Target: a transporter from Pseudomonadota (the sequence may cover just one domain): MSTPETPPPAPPASKPTQPRNPLHGVTLEAMVVGLADYFGWDELGQQIPIRCFQIDPSVGSSLKFLRKTPWAREKVESLYLFMLRDQRRNAQD

Starting nanobody (both chains numbered sequentially, without an antibody scheme): QVQLVESGGGLVQAGGSLRLSCAASGRTIRDFRMGWFRQAPGKEREIVGAINGYVNLTYYADSVRGRVTISRDYAQNTVYLQMNSLKPEDTAVYYCAAVDTSRLRGRYDASGYDYWGQGTQVTVSS

Predicted starting complex, target first:
């Protein structure tokens, strides 16, 4: 039952109760499009080395894979948060 | 297979404002990252800013930050560049550019864009 090596967190199926989710309202599609735009597909595939970002990448093929692959989704979400911090210099109201 | 036509250039006094338009045809701007570039005489073409056609993601070059805004209108299939507080050093030919979302690469260089308009002249007098 247990995995060996680096223990993945085995969190419950339910979400933790947190006061604020910085990804609230952001779809996976918006994150993939935003990351591909910000980094370009080549750099995105270097930052997150998964096949759908490296070989014939597209938003559609990326979504198909990410919906089935929680570890990859977490990397996308983390990189997206870093992108938002960098973009703040350009996002004047 | 997208064609881009810029308009709205002209002569304006320093401190003034101008709005440029980039009308796209053949395909929806939703499928592209759209960029604005400019080229002054004797200088290299440089990025002014960019907007993603699908998500609300923008970039502005440091030289124009706080003075320009890029927006889009899906119904008109058009991207706008609103320029305020114009300076004589903003004098240039302004170009609209596009790259398909499937081919996204570096957003700061002209080489990151595949389609280009013919440009519109902006002249800012002292």
């Amino acid at each position: 039952m247990s995995t060996p090596e680096t223990p993945p967190p085995a969190p419950p199926a339910s979400k933790p109760t947190q006061p604020r989710n910085p990804l609230h309202g952001v779809t996976l599609e918006a994150m993939v499009v935003g990351l591909a735009d910000y980094f370009g597909w080549d750099e995105l595939g270097q930052q997150i080395p998964i096949r759908c970002f490296q070989i014939d990448p597209s938003v559609g093929s990326s979504l198909k894979f990410l919906r089935k692959t929680p570890w990859a989704r977490e990397k996308v979400e983390s990189l997206y948060l870093f992108m938002l911090r960098d973009q703040r210099r350009n996002a004047q109201d | 297979q997208v064609q881009l036509v810029e308009s709205g250039g002209g002569l304006v006094q320093a401190g003034g404002s101008l709005r440029l338009s980039c009308a796209a045809s053949g395909r929806t701007i939703r499928d592209f990252r759209m960029g604005w570039f400019r080229q002054a005489p004797g200088k290299e073409r440089e990025i002014v800013g960019a907007i993603n056609g699908y998500v609300n993601l923008t970039y502005y070059a440091d030289s124009v930050r706080g003075r320009v805004t890029i927006s889009r209108d899906y119904a008109q299939n058009t991207v706008y560049l609103q320029m305020n507080s114009l300076k004589p050093e903003d004098t240039a030919v302004y170009y609209c550019a596009a790259v398909d979302t499937s081919r996204l690469r570096g957003r700061y260089d002209a080489s990151g864009y595949d389609y280009w308009g013919q440009g519109t002249q902006v002249t800012v007098s002292s």

Nothing here rests on a binding measurement, as every structure and every effect was predicted by computation.

## Mutant 1: p.Leu57Ser

The substitution p.Leu57Ser fell in the nanobody's CDR2, where the leucine lay against Gly34 and Asp37 of the target. The mutant scored far below the starting sequence, which remained the working design. It could not be placed on the target with confidence, so no contacts could be assigned to the serine. Serine is short and polar, and it probably could not reach across to the target helix and cover its surface as leucine had.

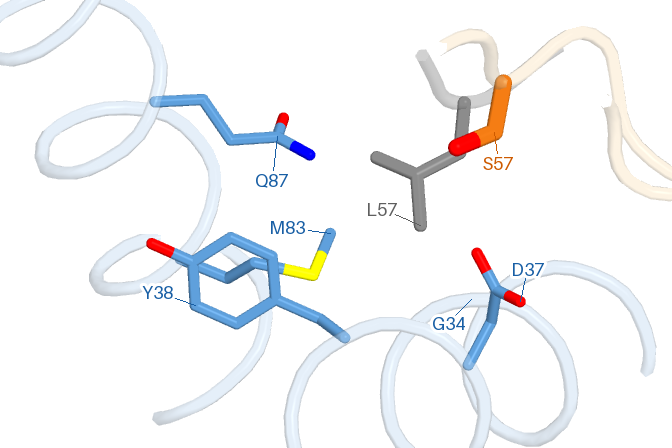
Close-up of p.Leu57Ser near target Gly34, Asp37, Tyr38, Met83 and Gln87, with the old side chain in gray, the new one in orange and target residues in blue. Throughout, dashed lines are the polar contacts of just the one model drawn; only those that persist from model to model count as bonds in the text.

## Mutant 2: p.Tyr59Asp

Tyr59, further along CDR2, had no consistent contact with the target. Replacing it through p.Tyr59Asp was predicted to diminish binding, and the tyrosine stayed. The modelled arrangement of the two chains became uncertain, which no lost contact explained. Possibly the ring supported the nanobody's own loops, or an added negative charge was unwelcome near an acidic stretch of the target.

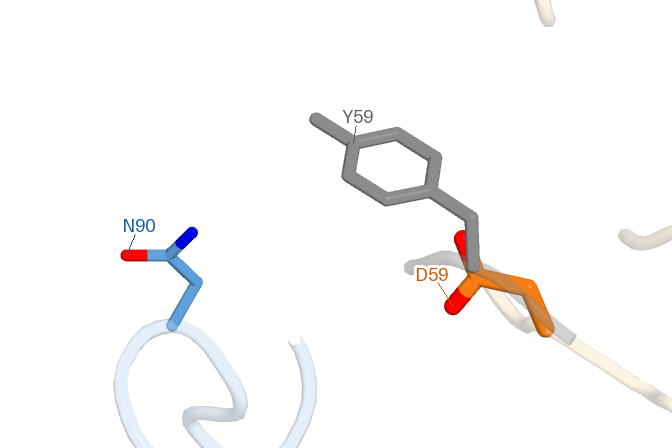
The site of p.Tyr59Asp, shown with target Asn90.

## Mutant 3: p.Thr101Ile

In CDR3, Thr101 used its backbone to hydrogen-bond with target Trp41. With p.Thr101Ile, the nanobody scored above the working design and took its place. Isoleucine kept the backbone bond and added side-chain contact with target Val33, while the neighbouring Ser102 gained its own backbone hydrogen bond to Trp41. Isoleucine branches at the same carbon as threonine but is larger and wholly nonpolar, so it likely preserved the loop's shape while covering a hydrophobic spot.

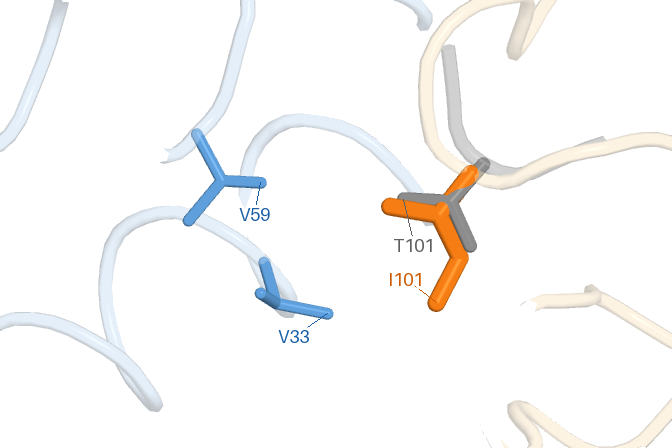
Target Val33 and Val59 beside the p.Thr101Ile substitution.

## Mutant 4: p.Gly106Arg

The substitution p.Gly106Arg put a long, charged side chain at a CDR3 position that made no lasting contact with the target. The mutant scored about level with the working design, so Gly106 was retained. Arginine found no steady partner either. The position apparently had room for a large residue but offered it nothing to interact with.

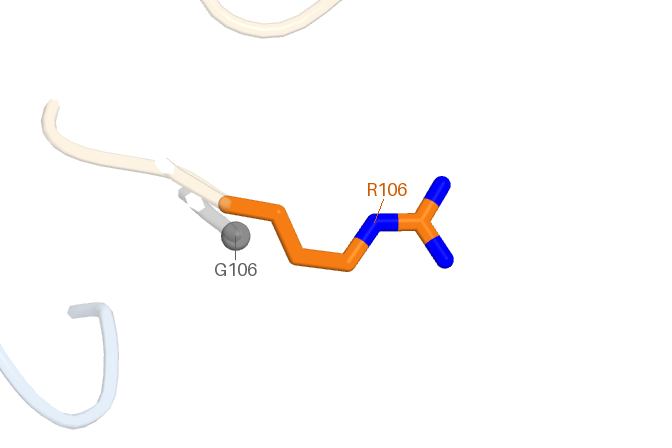
Close-up of p.Gly106Arg, with no target residue near enough to be drawn.

## Mutant 5: p.Arg33His

The nanobody's Arg33, in CDR1, engaged target Asp37 through a salt bridge, a hydrogen bond to its backbone and close side-chain contact. The substitution p.Arg33His was predicted to diminish binding sharply and was dropped. Histidine managed only a hydrogen bond to Asp37, and the nanobody shifted on the target. Its Asn52 no longer nestled against Asp37, and its Arg107 lost touch with target Tyr38. Being shorter and mostly uncharged at neutral pH, histidine probably could not hold the aspartate's carboxylate and backbone together.

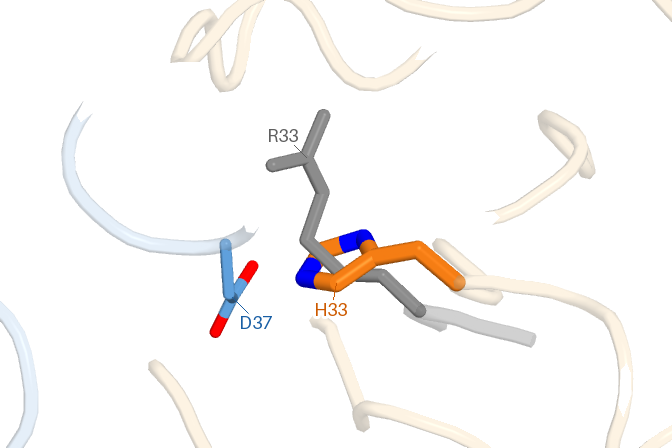
The p.Arg33His substitution next to target Asp37.

## Mutant 6: p.Asn52Met

Asn52 of CDR2 also met target Asp37, resting against it and forming a hydrogen bond. The p.Asn52Met mutant scored well below the working design, which kept its asparagine. No dependable binding orientation emerged. Methionine is longer and has no side-chain hydrogen-bond donor, so it likely crowded the aspartate while depriving it of a polar partner.

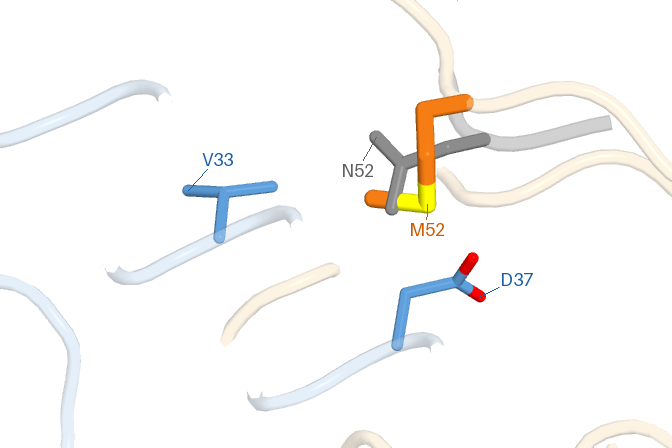
View of p.Asn52Met with target Val33 and Asp37.

## Mutant 7: p.Leu104Lys

Leu104 in CDR3 covered target Ala36 and Asp37, and its backbone was hydrogen-bonded to the backbone of Trp41. A large drop in predicted binding followed p.Leu104Lys, and the leucine was kept. The complex could no longer be modelled reliably. Lysine can form the same backbone bond in principle, which pointed to the side chain as the cause. This spot seemed to need a branched, nonpolar group, and having Asp37 nearby was apparently not enough to make a positive charge useful.

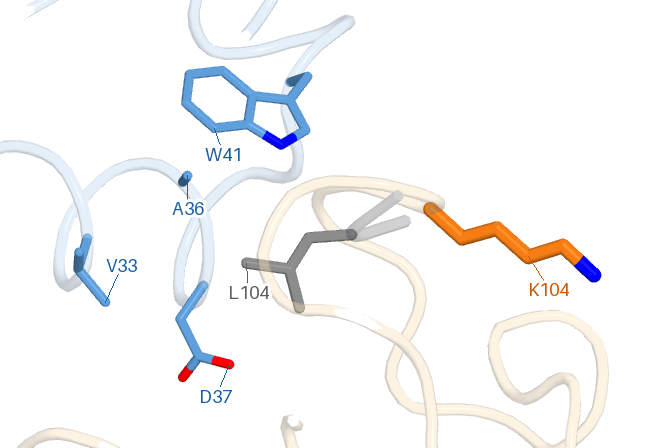
The p.Leu104Lys mutant laid onto the earlier design's pose, with target Val33, Ala36, Asp37 and Trp41.

## Mutant 8: p.Tyr54Ser

The substitution p.Tyr54Ser removed a CDR2 aromatic residue that hydrogen-bonded to target Glu29 and leaned on both Glu29 and Val33. It left the nanobody scoring far below the working design and was not carried forward. Where this mutant would sit on the target was unclear. Serine retains a hydroxyl, but presumably held it too close to the backbone to reach Glu29, and it had no ring to shield Val33.

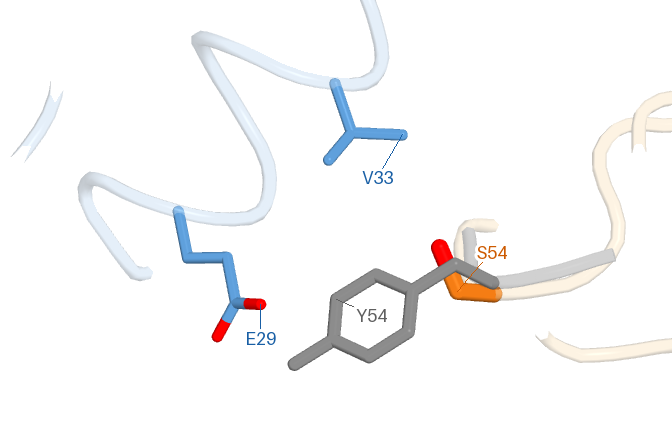
Target Glu29 and Val33 at the site of p.Tyr54Ser.

## Mutant 9: p.Arg33Met

With p.Arg33Met, a flexible, uncharged chain replaced the CDR1 arginine that formed a salt bridge and a backbone-directed hydrogen bond with target Asp37. Binding was predicted to diminish greatly, so the working design was unchanged. The prediction gave no trustworthy placement for the nanobody. Methionine mimics arginine's nonpolar stem but lacks its guanidinium tip. Together with the histidine mutant, this suggested that the charged, hydrogen-donating tip was what mattered.

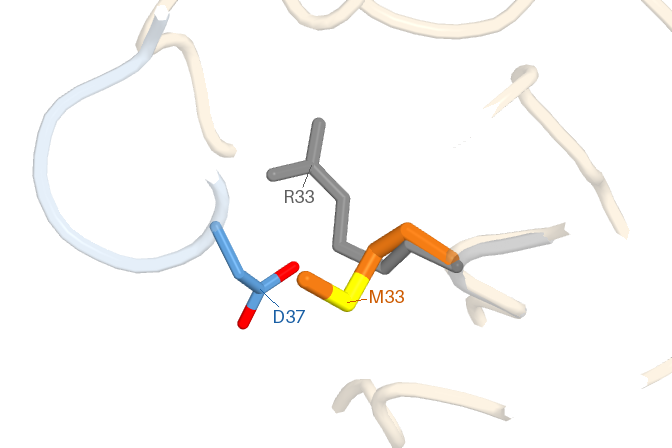
The p.Arg33Met mutant superposed on the earlier design's pose, beside target Asp37.

## Mutant 10: p.Asn52Phe

The substitution p.Asn52Phe set an aromatic ring where the CDR2 asparagine touched and hydrogen-bonded to target Asp37. This mutant scored far below the working design and was set aside. As with methionine, no convincing complex was obtained. Both replacements were larger and nonpolar, so the position appeared to suit a compact hydrogen-bond donor, although the effects of size and polarity could not be separated.

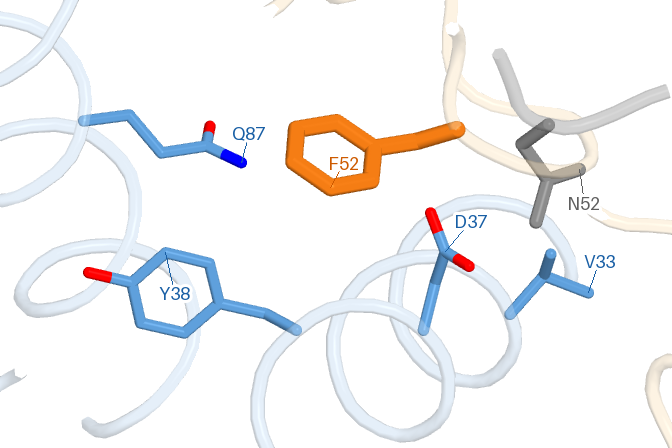
Close-up of p.Asn52Phe among target Val33, Asp37, Tyr38 and Gln87.

## Mutant 11: p.Arg103Gly

Arg103 in CDR3 only grazed target Trp41. Removing its side chain with p.Arg103Gly was predicted to diminish binding, and the arginine remained. Glycine had the same marginal contact, so the interface did not account for the result. One possibility was that glycine loosened a stretch of the loop whose residues on either side presented their backbones to Trp41.

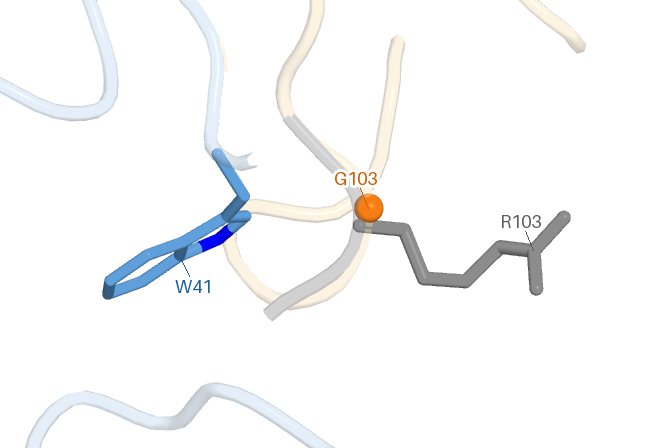
The p.Arg103Gly substitution, drawn with target Trp41.

## Mutant 12: p.Ser102Leu

Ser102 of CDR3 contributed a backbone hydrogen bond to target Trp41. The nanobody carrying p.Ser102Leu scored below the working design and did not replace it. Leucine reached target Val59 but gave up the bond to Trp41.

Contacts also changed elsewhere. The nanobody's Tyr54 picked up target Ala30, its Leu57 picked up Tyr38, and the backbone of its Asn56 hydrogen-bonded to Gln87. Meanwhile, its Ile101 lost the backbone bond to Trp41, its Arg33 lost the bond to the Asp37 backbone, and its Val55 came away from target Val33. Making room for leucine seemed to cost hydrogen bonds that were worth more than the new contacts.

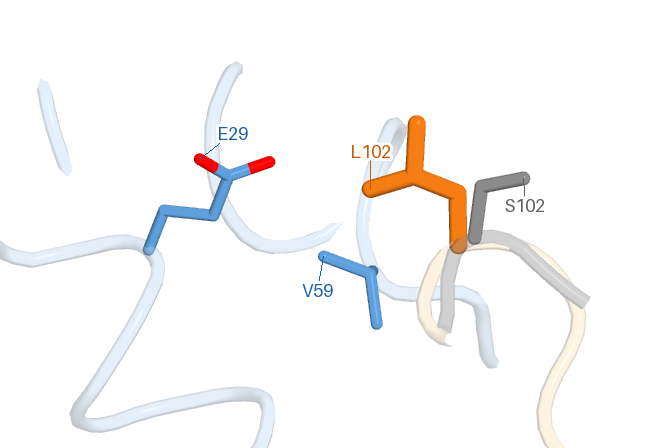
View of p.Ser102Leu with target Glu29 and Val59, the old binder laid onto the new pose.

## Mutant 13: p.Ser102Asp

The substitution p.Ser102Asp gave a carboxylate to the same CDR3 position, where serine's backbone bonded to target Trp41. It was predicted to boost binding substantially, and the mutant became the working design, now carrying Ile101 and Asp102. Aspartate preserved the Trp41 bond, settled against target Ser58 and hydrogen-bonded to the backbone of target Val59.

Val59 lies where a target loop turns into a helix. Backbone NH groups at the start of a helix often lack partners, and a short, negatively charged side chain is well suited to cap them. That would explain why aspartate helped where leucine, which cannot accept a side-chain hydrogen bond, did not.

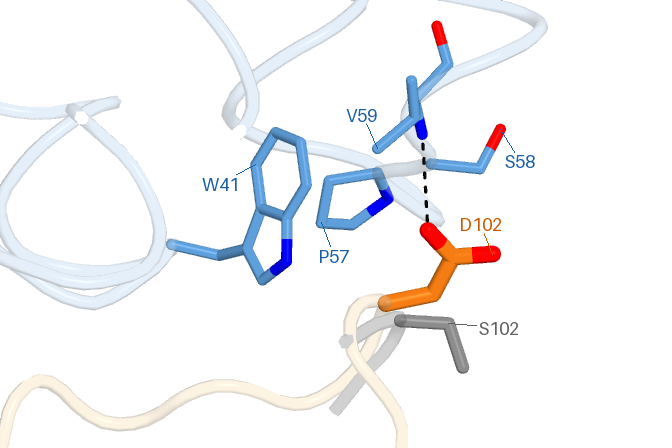
Target Trp41, Pro57, Ser58 and Val59 around p.Ser102Asp.

## Mutant 14: p.Arg103Pro

In p.Arg103Pro, proline replaced the CDR3 arginine that lightly brushed target Trp41. The result scored far below the working design, and Arg103 was again retained. Proline also made only glancing contact, but the nanobody moved. Both Ile101 and Asp102 lost their backbone bonds to Trp41, and Arg33 lost its bond to the backbone of target Asp37. Proline restricts the main chain and has no amide hydrogen, so it probably distorted the loop. The glycine and proline results both fitted a role for this position in maintaining backbone shape.

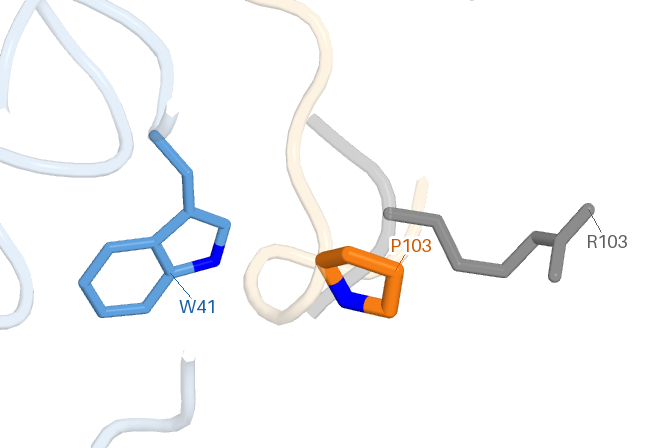
The p.Arg103Pro substitution near target Trp41, with the old binder superposed on the new pose.

## Mutant 15: p.Arg33Tyr

In the working design, Arg33 of CDR1 still formed a salt bridge with target Asp37 and a hydrogen bond to its backbone. Modelled binding diminished steeply with p.Tyr in its place (p.Arg33Tyr), and the substitution was discarded. The nanobody had no well-defined position on the target. Tyrosine can donate a hydrogen bond, but it is rigid and neutral. Like histidine and methionine, it apparently could not stand in for a long, positively charged side chain.

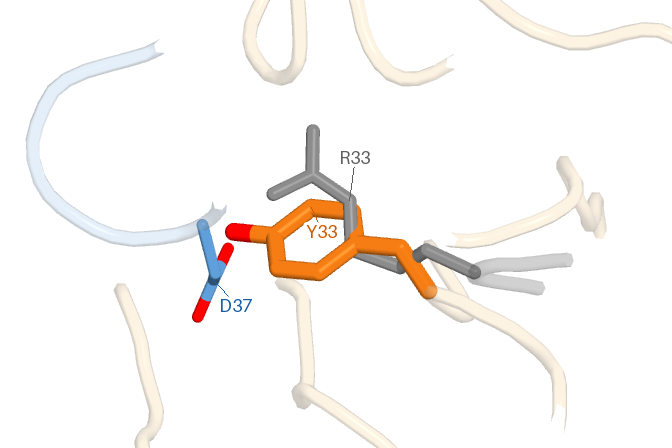
Close-up of p.Arg33Tyr and target Asp37.

## Mutant 16: p.Leu57Arg

By this stage, Leu57 in CDR2 rested on target Asp37 alone. The p.Leu57Arg mutant scored above the working design and succeeded it. Arginine lay along target Asp37 and Tyr38, formed a salt bridge with Asp37 and hydrogen-bonded to Gln87. Its stem likely supplied the surface coverage that leucine had provided and serine could not, while its tip added polar interactions beyond leucine's ability.

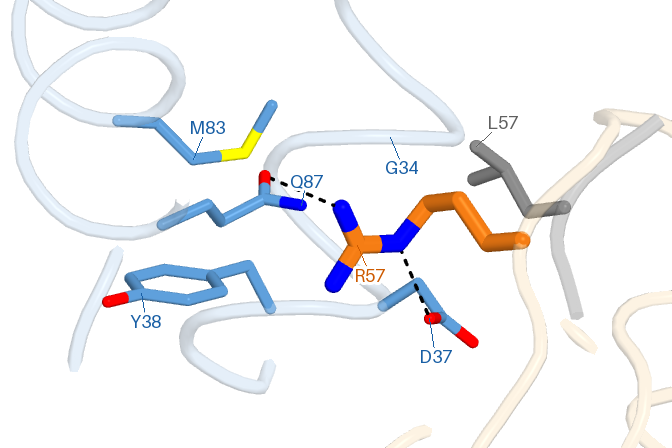
The p.Leu57Arg substitution with target Gly34, Asp37, Tyr38, Met83 and Gln87.

## The final design

The best design overall was p.Leu57Arg + p.Thr101Ile + p.Ser102Asp. It scored far above the starting nanobody, and its interface was predicted with confidence.

Final sequence: QVQLVESGGGLVQAGGSLRLSCAASGRTIRDFRMGWFRQAPGKEREIVGAINGYVNRTYYADSVRGRVTISRDYAQNTVYLQMNSLKPEDTAVYYCAAVDIDRLRGRYDASGYDYWGQGTQVTVSS

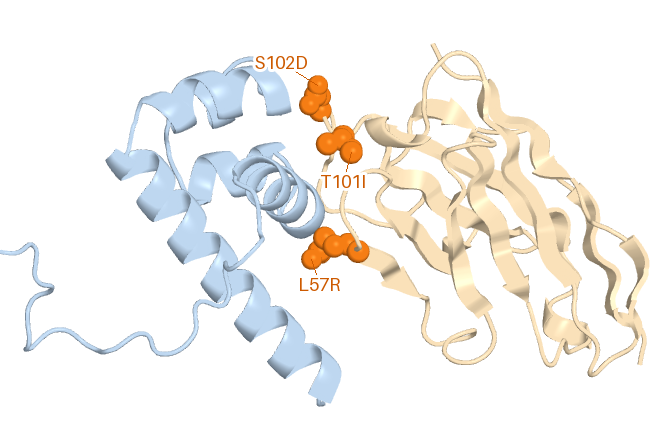
The whole final complex, with the target in pale blue, the nanobody in pale orange and the side chains that differ from the start as orange spheres.

## What the target wants from a binder

The predictions favored surrounding target Asp37 with positive charge and hydrogen-bond donors: arginine at nanobody positions 33 and 57, and a compact asparagine at 52. Along the same target helix, they favored nonpolar cover. The nanobody's Tyr54, Val55 and Ile101 all met target Val33, with Tyr54 also bonding to Glu29 and Val55 touching Ala30, while its Leu104 covered Ala36 and Asp37. Val55 was never varied, so its importance was inferred only from its contacts.

In CDR3, the predictions favored a loop shape that let the backbones of residues 101, 102 and 104 hydrogen-bond to target Trp41, with aspartate at 102 accepting a bond from the backbone of target Val59.

They disfavored histidine, methionine or tyrosine at nanobody position 33, bulky nonpolar residues at 52 or 102, shrinking 54 or 57 to serine, and lysine at 104. Having little contact did not make a position free to change: arginine at 106 made no appreciable difference, but aspartate at 59 and glycine or proline at 103 were all predicted to diminish binding.